Antibody substitutions against a Kribbella HIT domain-containing protein

Target, the HIT domain-containing protein: MPALDPCPFCTRIAEPSELPRSATAAVVADAYPRTPGHLLVVPLSHVGDYFAVPPNVKAEMWALVDSARSHLLANYRPDGWTVRINIGDVAGQTVDHAHIHVVPHYTSRTGNTPDENTPEETCVRSG

Starting antibody Fv: VH: QVQLVQSGAEVRKPGASVTVSCKTSGYTFTHYNTVWVRQAPGQGLEWMGVIEHDDGETYFAQKFKGRVTLTRDTSTSTVFMELSSLRSDDTAIYYCAREPNGESGSDLARVLDFWGQGTLVTVSS VL: DIVMTQSPLSLPVTPGEAASISCRSSQSVVNSDGKNLLDWYLQKPGQSPQLLIYLASKRLTGVPHRFSGSGSGTEFTLKISRVEAEDVGVYYCMQALGLSTFGQGTKVEIK

The two are predicted to dock like this:
């Protein structure tokens, strides 16, 4: 029988970070990113169900989605974003701590464009 | 009991497309993703791409961008890989493999813990 | 892409000998939690690959203790303390930070 692990997001929230934070919510890096800069927005309190998150905390979480986008624009060159929440087991929620995904997306360039003297900006393109 | 069962072998001419299916069972479909890996005869494993079952998002190795399409049908727990503009060097065994959802914080996130039996795709003129 | 380089690419062994396989990544495979996202797979002849080791050093349940993984950052090693006939096949390291990539494979065979 495996030991019960602590909540990974509660653990991450407790660590020092330069990512945006508010009185009730924080931005953390996804431990298993698909693209460079994949971020999560989580409430500081351990609330599993997004619908049970207090309204003021939800408001701060959505403001932090905008802060996460600004952070990504300053450090990467995303061409688009996915913002999503998995709520409930059947919908794919596997961590019982509410979280909003902020996933930056990058296009591949296959030819020169005007002014392409600047290198493609993904810090390390995994793709 | 976890299973990934792939469709049968395919023969195609250069320039055609092929679709390989991967029917899954024995686990909550939306808690996992499907990764596609290929292996040309006598060669190593080559990671192609992944589809996240919960939202349908896809990510591809640079080599395959623009030629591979991954889709899933949550009602049948089935994943599909389409490879277009086939060339003779696309001849390979194509595998689907299960990947636990990475947001879990599980130590097993991102491993390929169960694999399909493989599907031989032969591209010849 | 993170490039994974294995050595040796071919490893003939006498039964009961130890075997050691090296895997190097072009950049760190450590995630934001400090974990090494480096796994080892075995593909036996005629079979699909199977997971042996995850997070660089953890054995999947059911994997014999003669298999051990070690390393961190960019340098990793898989060891088989006493090779058995059933261990024949091709061993692959795979990094899982971002979009995964496999090493070239190391063919272990009985000589």
């Amino acid at each position: 029988m495996p030991a019960l692990d602590p909540c990974p997001f509660c653990t991450r929230i407790a660590e020092p970070s330069e990512l945006p934070r508010s009185a009730t919510a924080a931005v953390v890096a996804d431990a298993y990113p698909r693209t460079p800069g994949h971020l999560l927005v989580v409430p500081l309190s351990h609330v599993g169900d997004y619908f049970a998150v207090p309204p003021n905390v939800k408001a701060e979480m959505w403001a932090l989605v905008d802060s996460a986008r600004s952070h990504l624009l300053a450090n990467y060159r995303p061409d688009g974003w996915t913002v999503r929440i998995n709520i409930g087991d059947v919908a794919g929620q596997t961590v019982d701590h509410a979280h909003i995904h902020v996933v930056p997306h990058y296009t591949s360039r296959t030819g020169n464009t005007p002014d392409e003297n600047t290198p493609e900006e993904t810090c390390v393109r995994s793709g | 009991q976890v299973q990934l069962v792939q469709s049968g072998a395919e023969v195609r001419k250069p320039g055609a497309s092929v679709t390989v299916s991967c029917k899954t069972s024995g686990y909550t479909f939306t808690h996992y993703n499907t990764v596609w890996v290929r292996q040309a005869p006598g060669q190593g494993l080559e990671w192609m791409g992944v589809i996240e079952h919960d939202d349908g998002e896809t990510y591809f190795a640079q080599k395959f961008k623009g030629r591979v399409t991954l889709t899933r049908d949550t009602s049948t727990s089935t994943v599909f890989m389409e490879l277009s503009s086939l060339r003779s060097d696309d001849t390979a065994i194509y595998y689907c493999a299960r990947e636990p959802n990475g947001e879990s914080g599980s130590d097993l996130a991102r491993v390929l813990d169960f694999w399909g039996q493989g599907t031989l795709v032969t591209v010849s003129s | 892409d993170i490039v994974m380089t294995q050595s040796p690419l071919s490893l003939p062994v006498t039964p009961g000998e130890a075997a050691s396989i090296s895997c190097r990544s072009s950049q760190s495979v450590v995630n934001s939690d400090g974990k090494n996202l480096l796994d080892w797979y075995l593909q036996k002849p005629g079979q699909s690959p199977q997971l042996l080791i995850y997070l660089a050093s953890k054995r999947l349940t059911g994997v014999p203790h003669r298999f051990s993984g070690s390393g961190s950052g960019t340098e990793f090693t898989l060891k088989i303390s006493r090779v058995e006939a059933e261990d024949v096949g091709v061993y692959y390291c795979m990094q899982a930070l971002g979009l995964s990539t496999f090493g070239q494979g190391t063919k272990v065979e009985i000589k």

H: and L: mark the antibody's heavy and light chains, each numbered sequentially; residues without a prefix belong to the target. The starting site includes the loop from Ala31 to Thr35, Arg12, Arg84, the stretch from Asn86 to Thr94, and His99 and His101. All structures and outcomes here come from computer prediction, and none has been measured in a laboratory.

1. What does H:N33G + L:L37V do? H:Asn33 in CDR-H1 grazes Arg34, and L:Leu37 in CDR-L1 packs against Tyr32. Prediction: the modelled interface is about as good as before, so the starting design remains the running best. Glycine makes no steady contact, while valine still meets Tyr32. The antibody shifts and CDR-L3 loses contacts with Pro33, at no evident net cost.

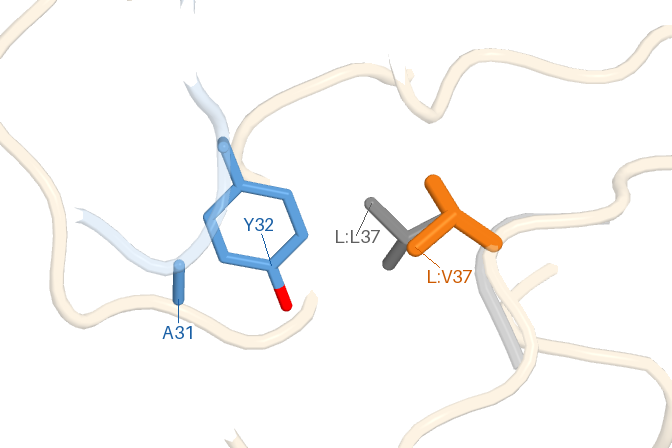
L:L37V near Ala31 and Tyr32, with the old side chain gray, the new one orange and target residues blue. Only one of the repeated predictions is pictured each time, with dashes for its possible hydrogen bonds; only those that persist from model to model count as bonds in the text.

2. How does H:H53Y + L:A96H compare? Neither H:His53 in CDR-H2 nor L:Ala96 in CDR-L3 touches the target consistently. Prediction: this mutant is a better predicted binder and becomes the running best. Tyrosine lies against Gly92 and histidine against Tyr32, while the repositioned H:Glu103 gains hydrogen bonds to Thr94 and the Val95 backbone. The rings probably fill unused space, though their contributions cannot be separated.

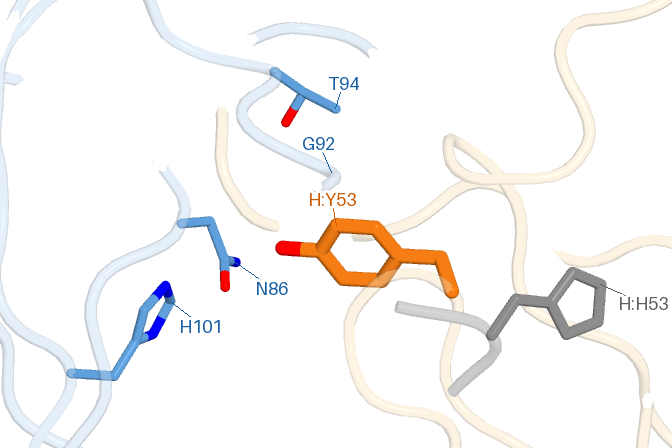
H:H53Y with Asn86, Gly92, Thr94 and His101.

3. What follows from H:A109F? H:Ala109 in CDR-H3 rests against Tyr32. Prediction: the modelled interface deteriorates, and the substitution is dropped. Phenylalanine touches Tyr32 and Gly127, but the antibody moves, losing the H:Glu99 salt bridge to Arg34 and the H:Ser106 backbone hydrogen bond to Tyr32. Its bulk may displace useful neighbours.

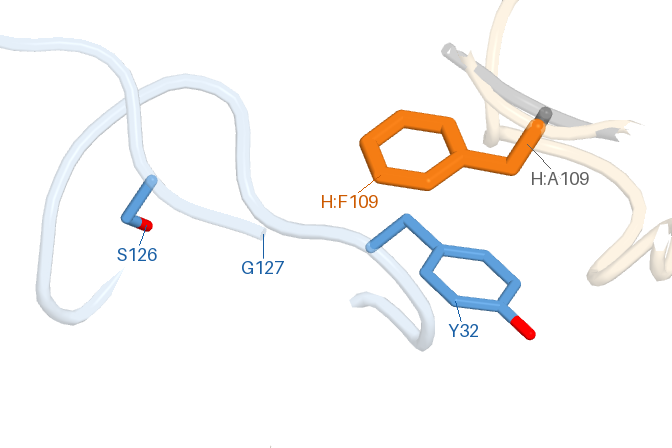
H:A109F with Tyr32, Ser126 and Gly127.

4. What is the effect of L:K35R? L:Lys35 in CDR-L1 hydrogen-bonds to Tyr32. Prediction: the substitution is predicted to stabilize the complex and joins the running best. Arginine keeps the hydrogen bond and also packs against Tyr32, plausibly because its flat guanidinium group suits an aromatic ring.

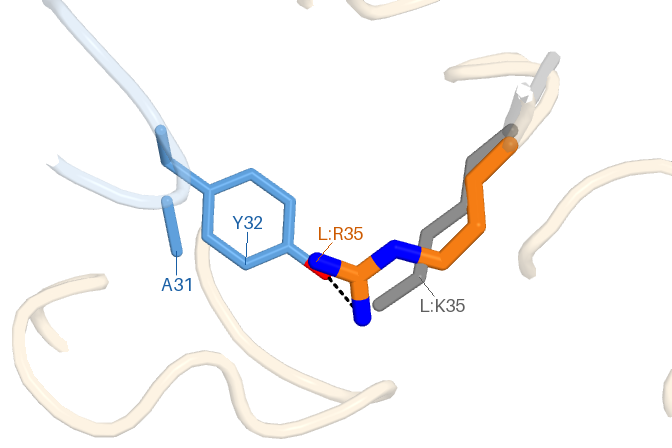
L:K35R with Ala31 and Tyr32.

5. How does H:T30S + H:Y53R + L:R35L + L:L37F fare? H:Thr30 hydrogen-bonds to the Val90 backbone, H:Tyr53 lies against Gly92, and L:Arg35 and L:Leu37 both contact Tyr32. Prediction: the mutant is a poorer predicted binder and is set aside. Serine bonds to the Asp89 and Val90 backbones, arginine to that of Gly92, and phenylalanine packs against Tyr32. L:Leu35, however, hardly reaches Tyr32; losing the arginine's hold is a plausible but unisolated cause.

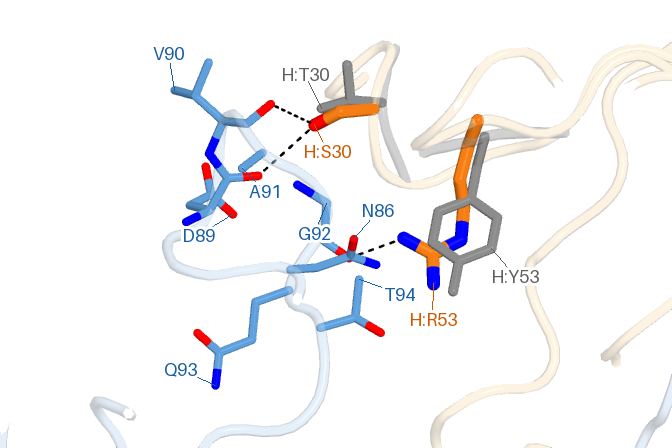
H:Y53R + H:T30S with Asn86 and the stretch from Asp89 to Thr94.

6. What happens with H:T58W + H:N101R? H:Thr58 in CDR-H2 brushes Arg125 and Ser126, and H:Asn101 in CDR-H3 hydrogen-bonds to Thr94. Prediction: the pair is predicted to destabilize the complex severely and is discarded. No reliable binding arrangement emerges, so contacts cannot show whether either larger side chain is responsible.

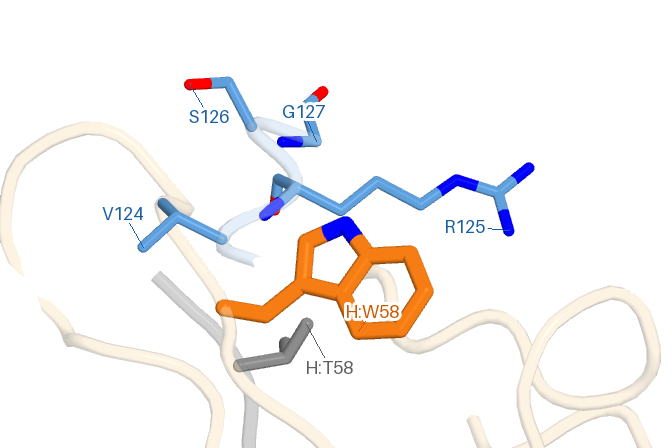
H:T58W with the target segment from Val124 to Gly127.

7. What does H:S104G + H:S106P + H:V111G + L:S32L bring? In CDR-H3, H:Ser104 skims Pro8, Arg12 and Val95, and the H:Ser106 backbone hydrogen-bonds to Tyr32. H:Val111 and CDR-L1's L:Ser32 have no steady partners. Prediction: the modelled interface improves, making this the running best. L:Leu32 settles against Gly37, Leu39 and Tyr76, while the new heavy-chain residues touch only lightly. The antibody shifts: H:Asp54 and H:Asp55 gain salt bridges to Arg34, and H:Tyr53 leaves Gly92. Hydrophobic packing and a reshaped CDR-H3 may both contribute.

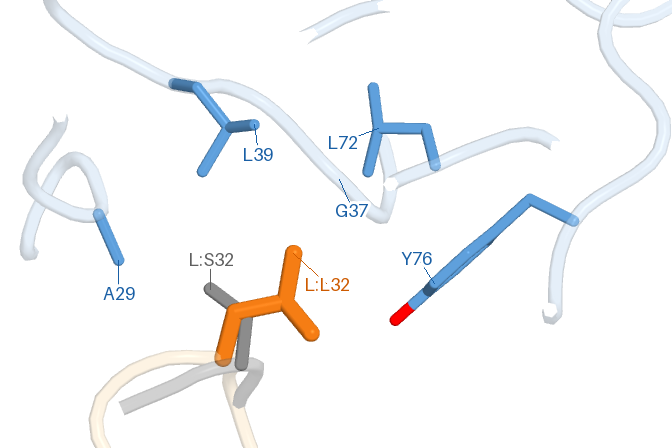
L:S32L with Ala29, Gly37, Leu39, Leu72 and Tyr76, the old binder overlaid on the new pose.

8. How does H:P100I + L:L37M compare? H:Pro100 in CDR-H3 packs against Tyr32, and L:Leu37 now lies against Pro33. Prediction: this is a far poorer predicted binder, and the running best stands. Its placement on the target is too uncertain to read contacts. Proline's rigidity may support the loop, but methionine's part is unknown.

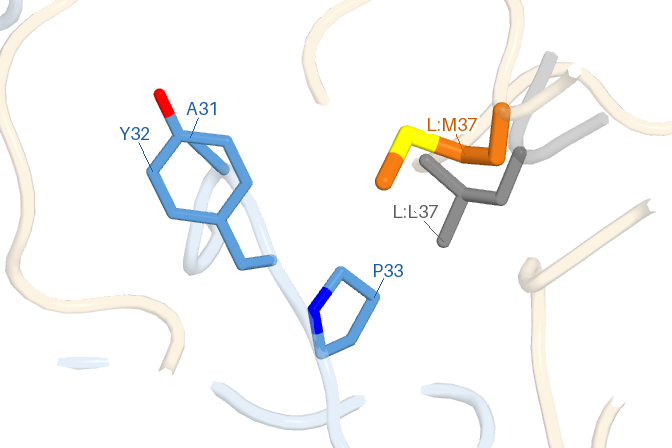
L:L37M with Ala31, Tyr32 and Pro33.

9. What comes of H:P100M + H:G102S + L:D33N + L:G98A? H:Pro100 contacts Tyr32, and the H:Gly102 backbone hydrogen-bonds to Arg12 and Ala31. L:Asp33 rests against Ala29, and L:Gly98 grazes Pro36. Prediction: the modelled interface deteriorates sharply, and nothing is kept. Again no dependable arrangement appears. Replacing proline and glycine could disturb CDR-H3's shape, although no substitution is tested alone.

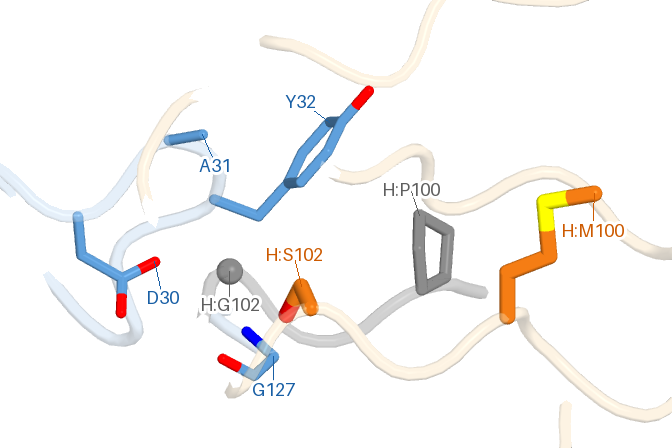
H:G102S + H:P100M with Asp30, Ala31, Tyr32 and Gly127.

10. What does H:D54H + H:D55R + H:N101S + L:L97V do? Both CDR-H2 aspartates form salt bridges with Arg34 and Arg84, and H:Asp54 also hydrogen-bonds to Asn86. H:Asn101 bonds to Thr94, while L:Leu97 brushes Pro33, Thr35 and Pro36. Prediction: the set is predicted to destabilize the complex greatly and is dropped. Histidine retains only packing against Gly92, and H:Arg55 puts positive charge beside Arg84. Serine keeps the Thr94 bond, and valine grazes Pro33. Trading charge attraction for repulsion is the likeliest explanation.

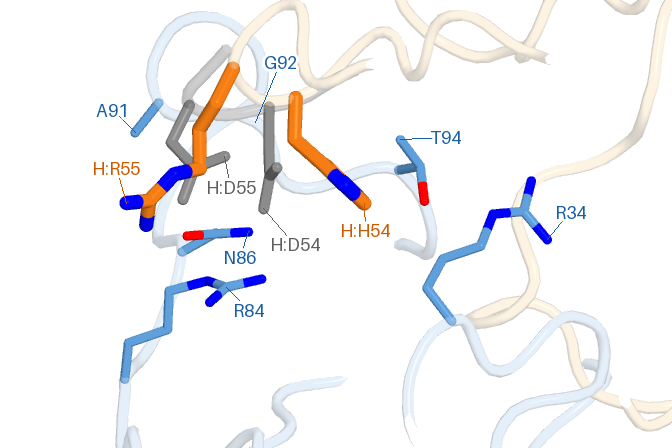
H:D54H + H:D55R with Arg34, Arg84, Asn86 and Gly92.

11. What is the effect of H:E103R? H:Glu103 in CDR-H3 hydrogen-bonds to Thr94, His99 and His101, and through its backbone to Arg12. Prediction: the mutant is a much poorer predicted binder and is not retained. Arginine forms a salt bridge with Asp30 and packs against Phe9, Leu40, Val95 and the histidines, but the hydrogen bonds vanish and the antibody shifts. This pocket apparently prefers a hydrogen-bond-accepting carboxylate to a long cation.

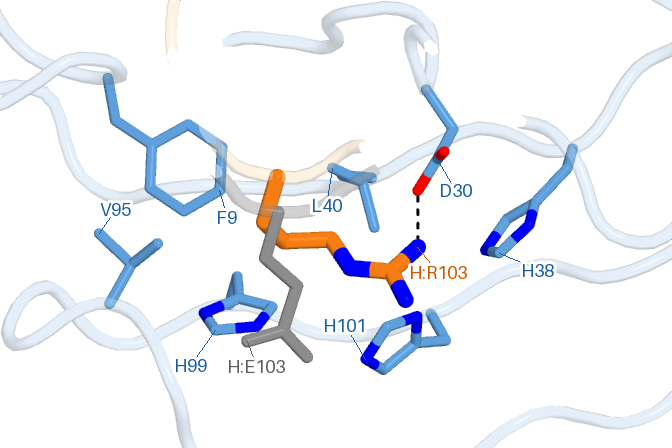
H:E103R with Phe9, Asp30, Leu40, Val95, His99 and His101.

12. What follows from H:G111W? H:Gly111 only just reaches Tyr32. Prediction: the modelled interface deteriorates badly, so glycine stays. With no trustworthy arrangement to inspect, the cause is uncertain; tryptophan may be too large for the space beside Tyr32.

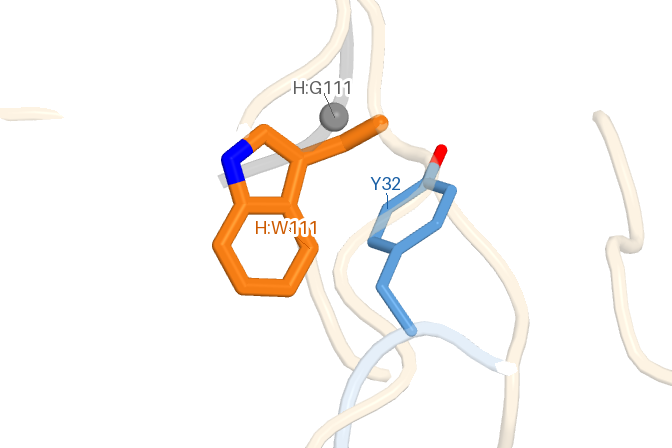
H:G111W with Tyr32, the mutant overlaid on the earlier design's pose.

13. How does H:E52D fare? H:Glu52 in CDR-H2 packs against Arg34 and forms a salt bridge with it. Prediction: the substitution is predicted to destabilize the complex strongly and is discarded. Aspartate keeps the bridge but loses the packing. The antibody moves, breaking the H:Glu57 bridge to Arg34 and loosening contacts with Arg84 and Asn86. Side-chain length seems to matter as well as charge.

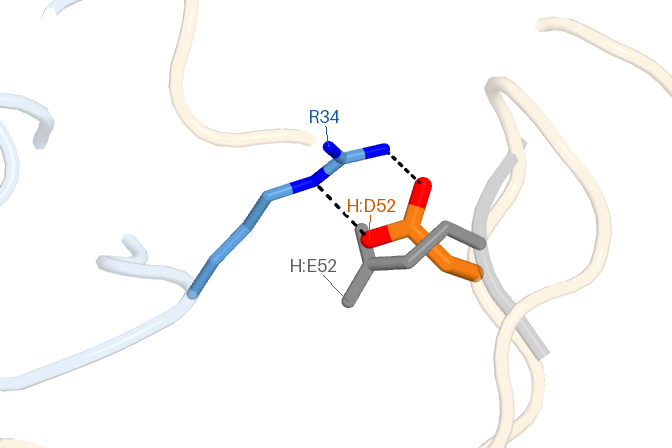
H:E52D with Arg34.

14. What happens with H:G102Y? H:Gly102 makes backbone hydrogen bonds to Arg12 and Ala31. Prediction: this mutant is a far poorer predicted binder, leaving the running best unchanged. Tyrosine packs against Thr94, but those bonds disappear, as do H:Glu103's bonds to Arg12 and the Thr94 backbone. Glycine probably permits a close backbone approach that a side chain hinders.

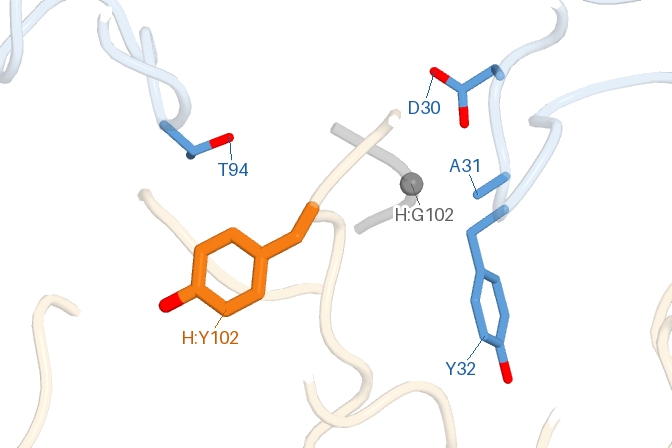
H:G102Y with Asp30, Ala31, Tyr32 and Thr94.

15. What does H:G104L + H:G105S + H:G111N + L:L97P bring? H:Gly104 and H:Gly105 lightly touch the surface around Pro8 and Arg12, H:Gly111 grazes Tyr32, and L:Leu97 brushes Pro33, Thr35 and Pro36. Prediction: the modelled interface deteriorates, and the mutant is set aside. Leucine's backbone bonds to Arg12, serine packs against Pro8, asparagine meets Tyr32, and proline skims Pro33. Yet the antibody shifts, costing H:Glu52 its packing on Arg34 and H:Asp54 its bridge there. Those losses may outweigh the gains.

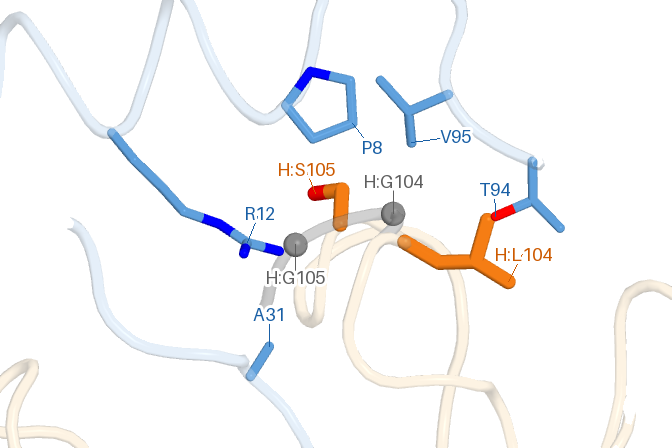
H:G104L + H:G105S with Pro8, Arg12, Ala31, Thr94 and Val95.

The overall best is mutant 7, carrying H:H53Y + H:S104G + H:S106P + H:V111G + L:S32L + L:K35R + L:A96H. It is a far better predicted binder than the start, with a confidently modelled interface.

Final antibody Fv: VH: QVQLVQSGAEVRKPGASVTVSCKTSGYTFTHYNTVWVRQAPGQGLEWMGVIEYDDGETYFAQKFKGRVTLTRDTSTSTVFMELSSLRSDDTAIYYCAREPNGEGGPDLARGLDFWGQGTLVTVSS VL: DIVMTQSPLSLPVTPGEAASISCRSSQSVVNLDGRNLLDWYLQKPGQSPQLLIYLASKRLTGVPHRFSGSGSGTEFTLKISRVEAEDVGVYYCMQHLGLSTFGQGTKVEIK

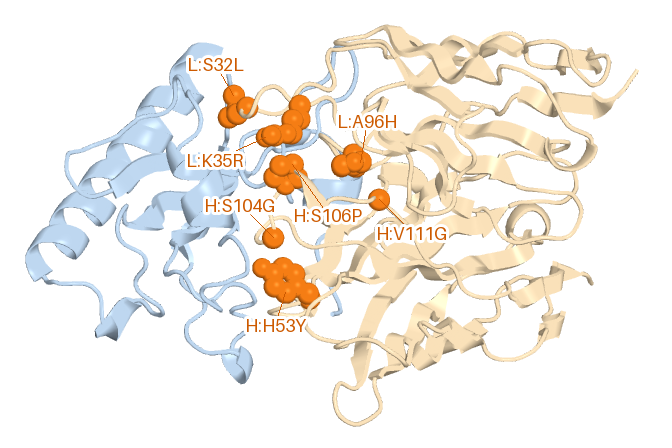
The final complex, with the target pale blue, the binder pale orange and side chains that differ from the start as orange spheres.

For this target, the predictions favor an acidic CDR-H2 facing Arg34 and Arg84: glutamates at H:52 and H:57, and aspartates at H:54 and H:55. In CDR-H3, they favor glycine at H:102 for backbone bonding to Arg12 and Ala31, and glutamate at H:103 for Thr94, His99 and His101. Around Tyr32, they favor a small residue at H:109 and little bulk at H:111.

Other preferences rest on combined substitutions and are less certain: proline at H:100 and histidine at L:96 against Tyr32, tyrosine at H:53 against Thr94, and leucine at L:32 against Leu39 and Tyr76. Arginine is favored over lysine at L:35, where it first contacts Tyr32 and finally pairs with Glu15.

The predictions argue against positive charge facing Arg84 or the histidine pocket, against shortening H:Glu52, and against large aromatic side chains at H:102, H:109 or H:111, where any added contact appears to cost more than it brings.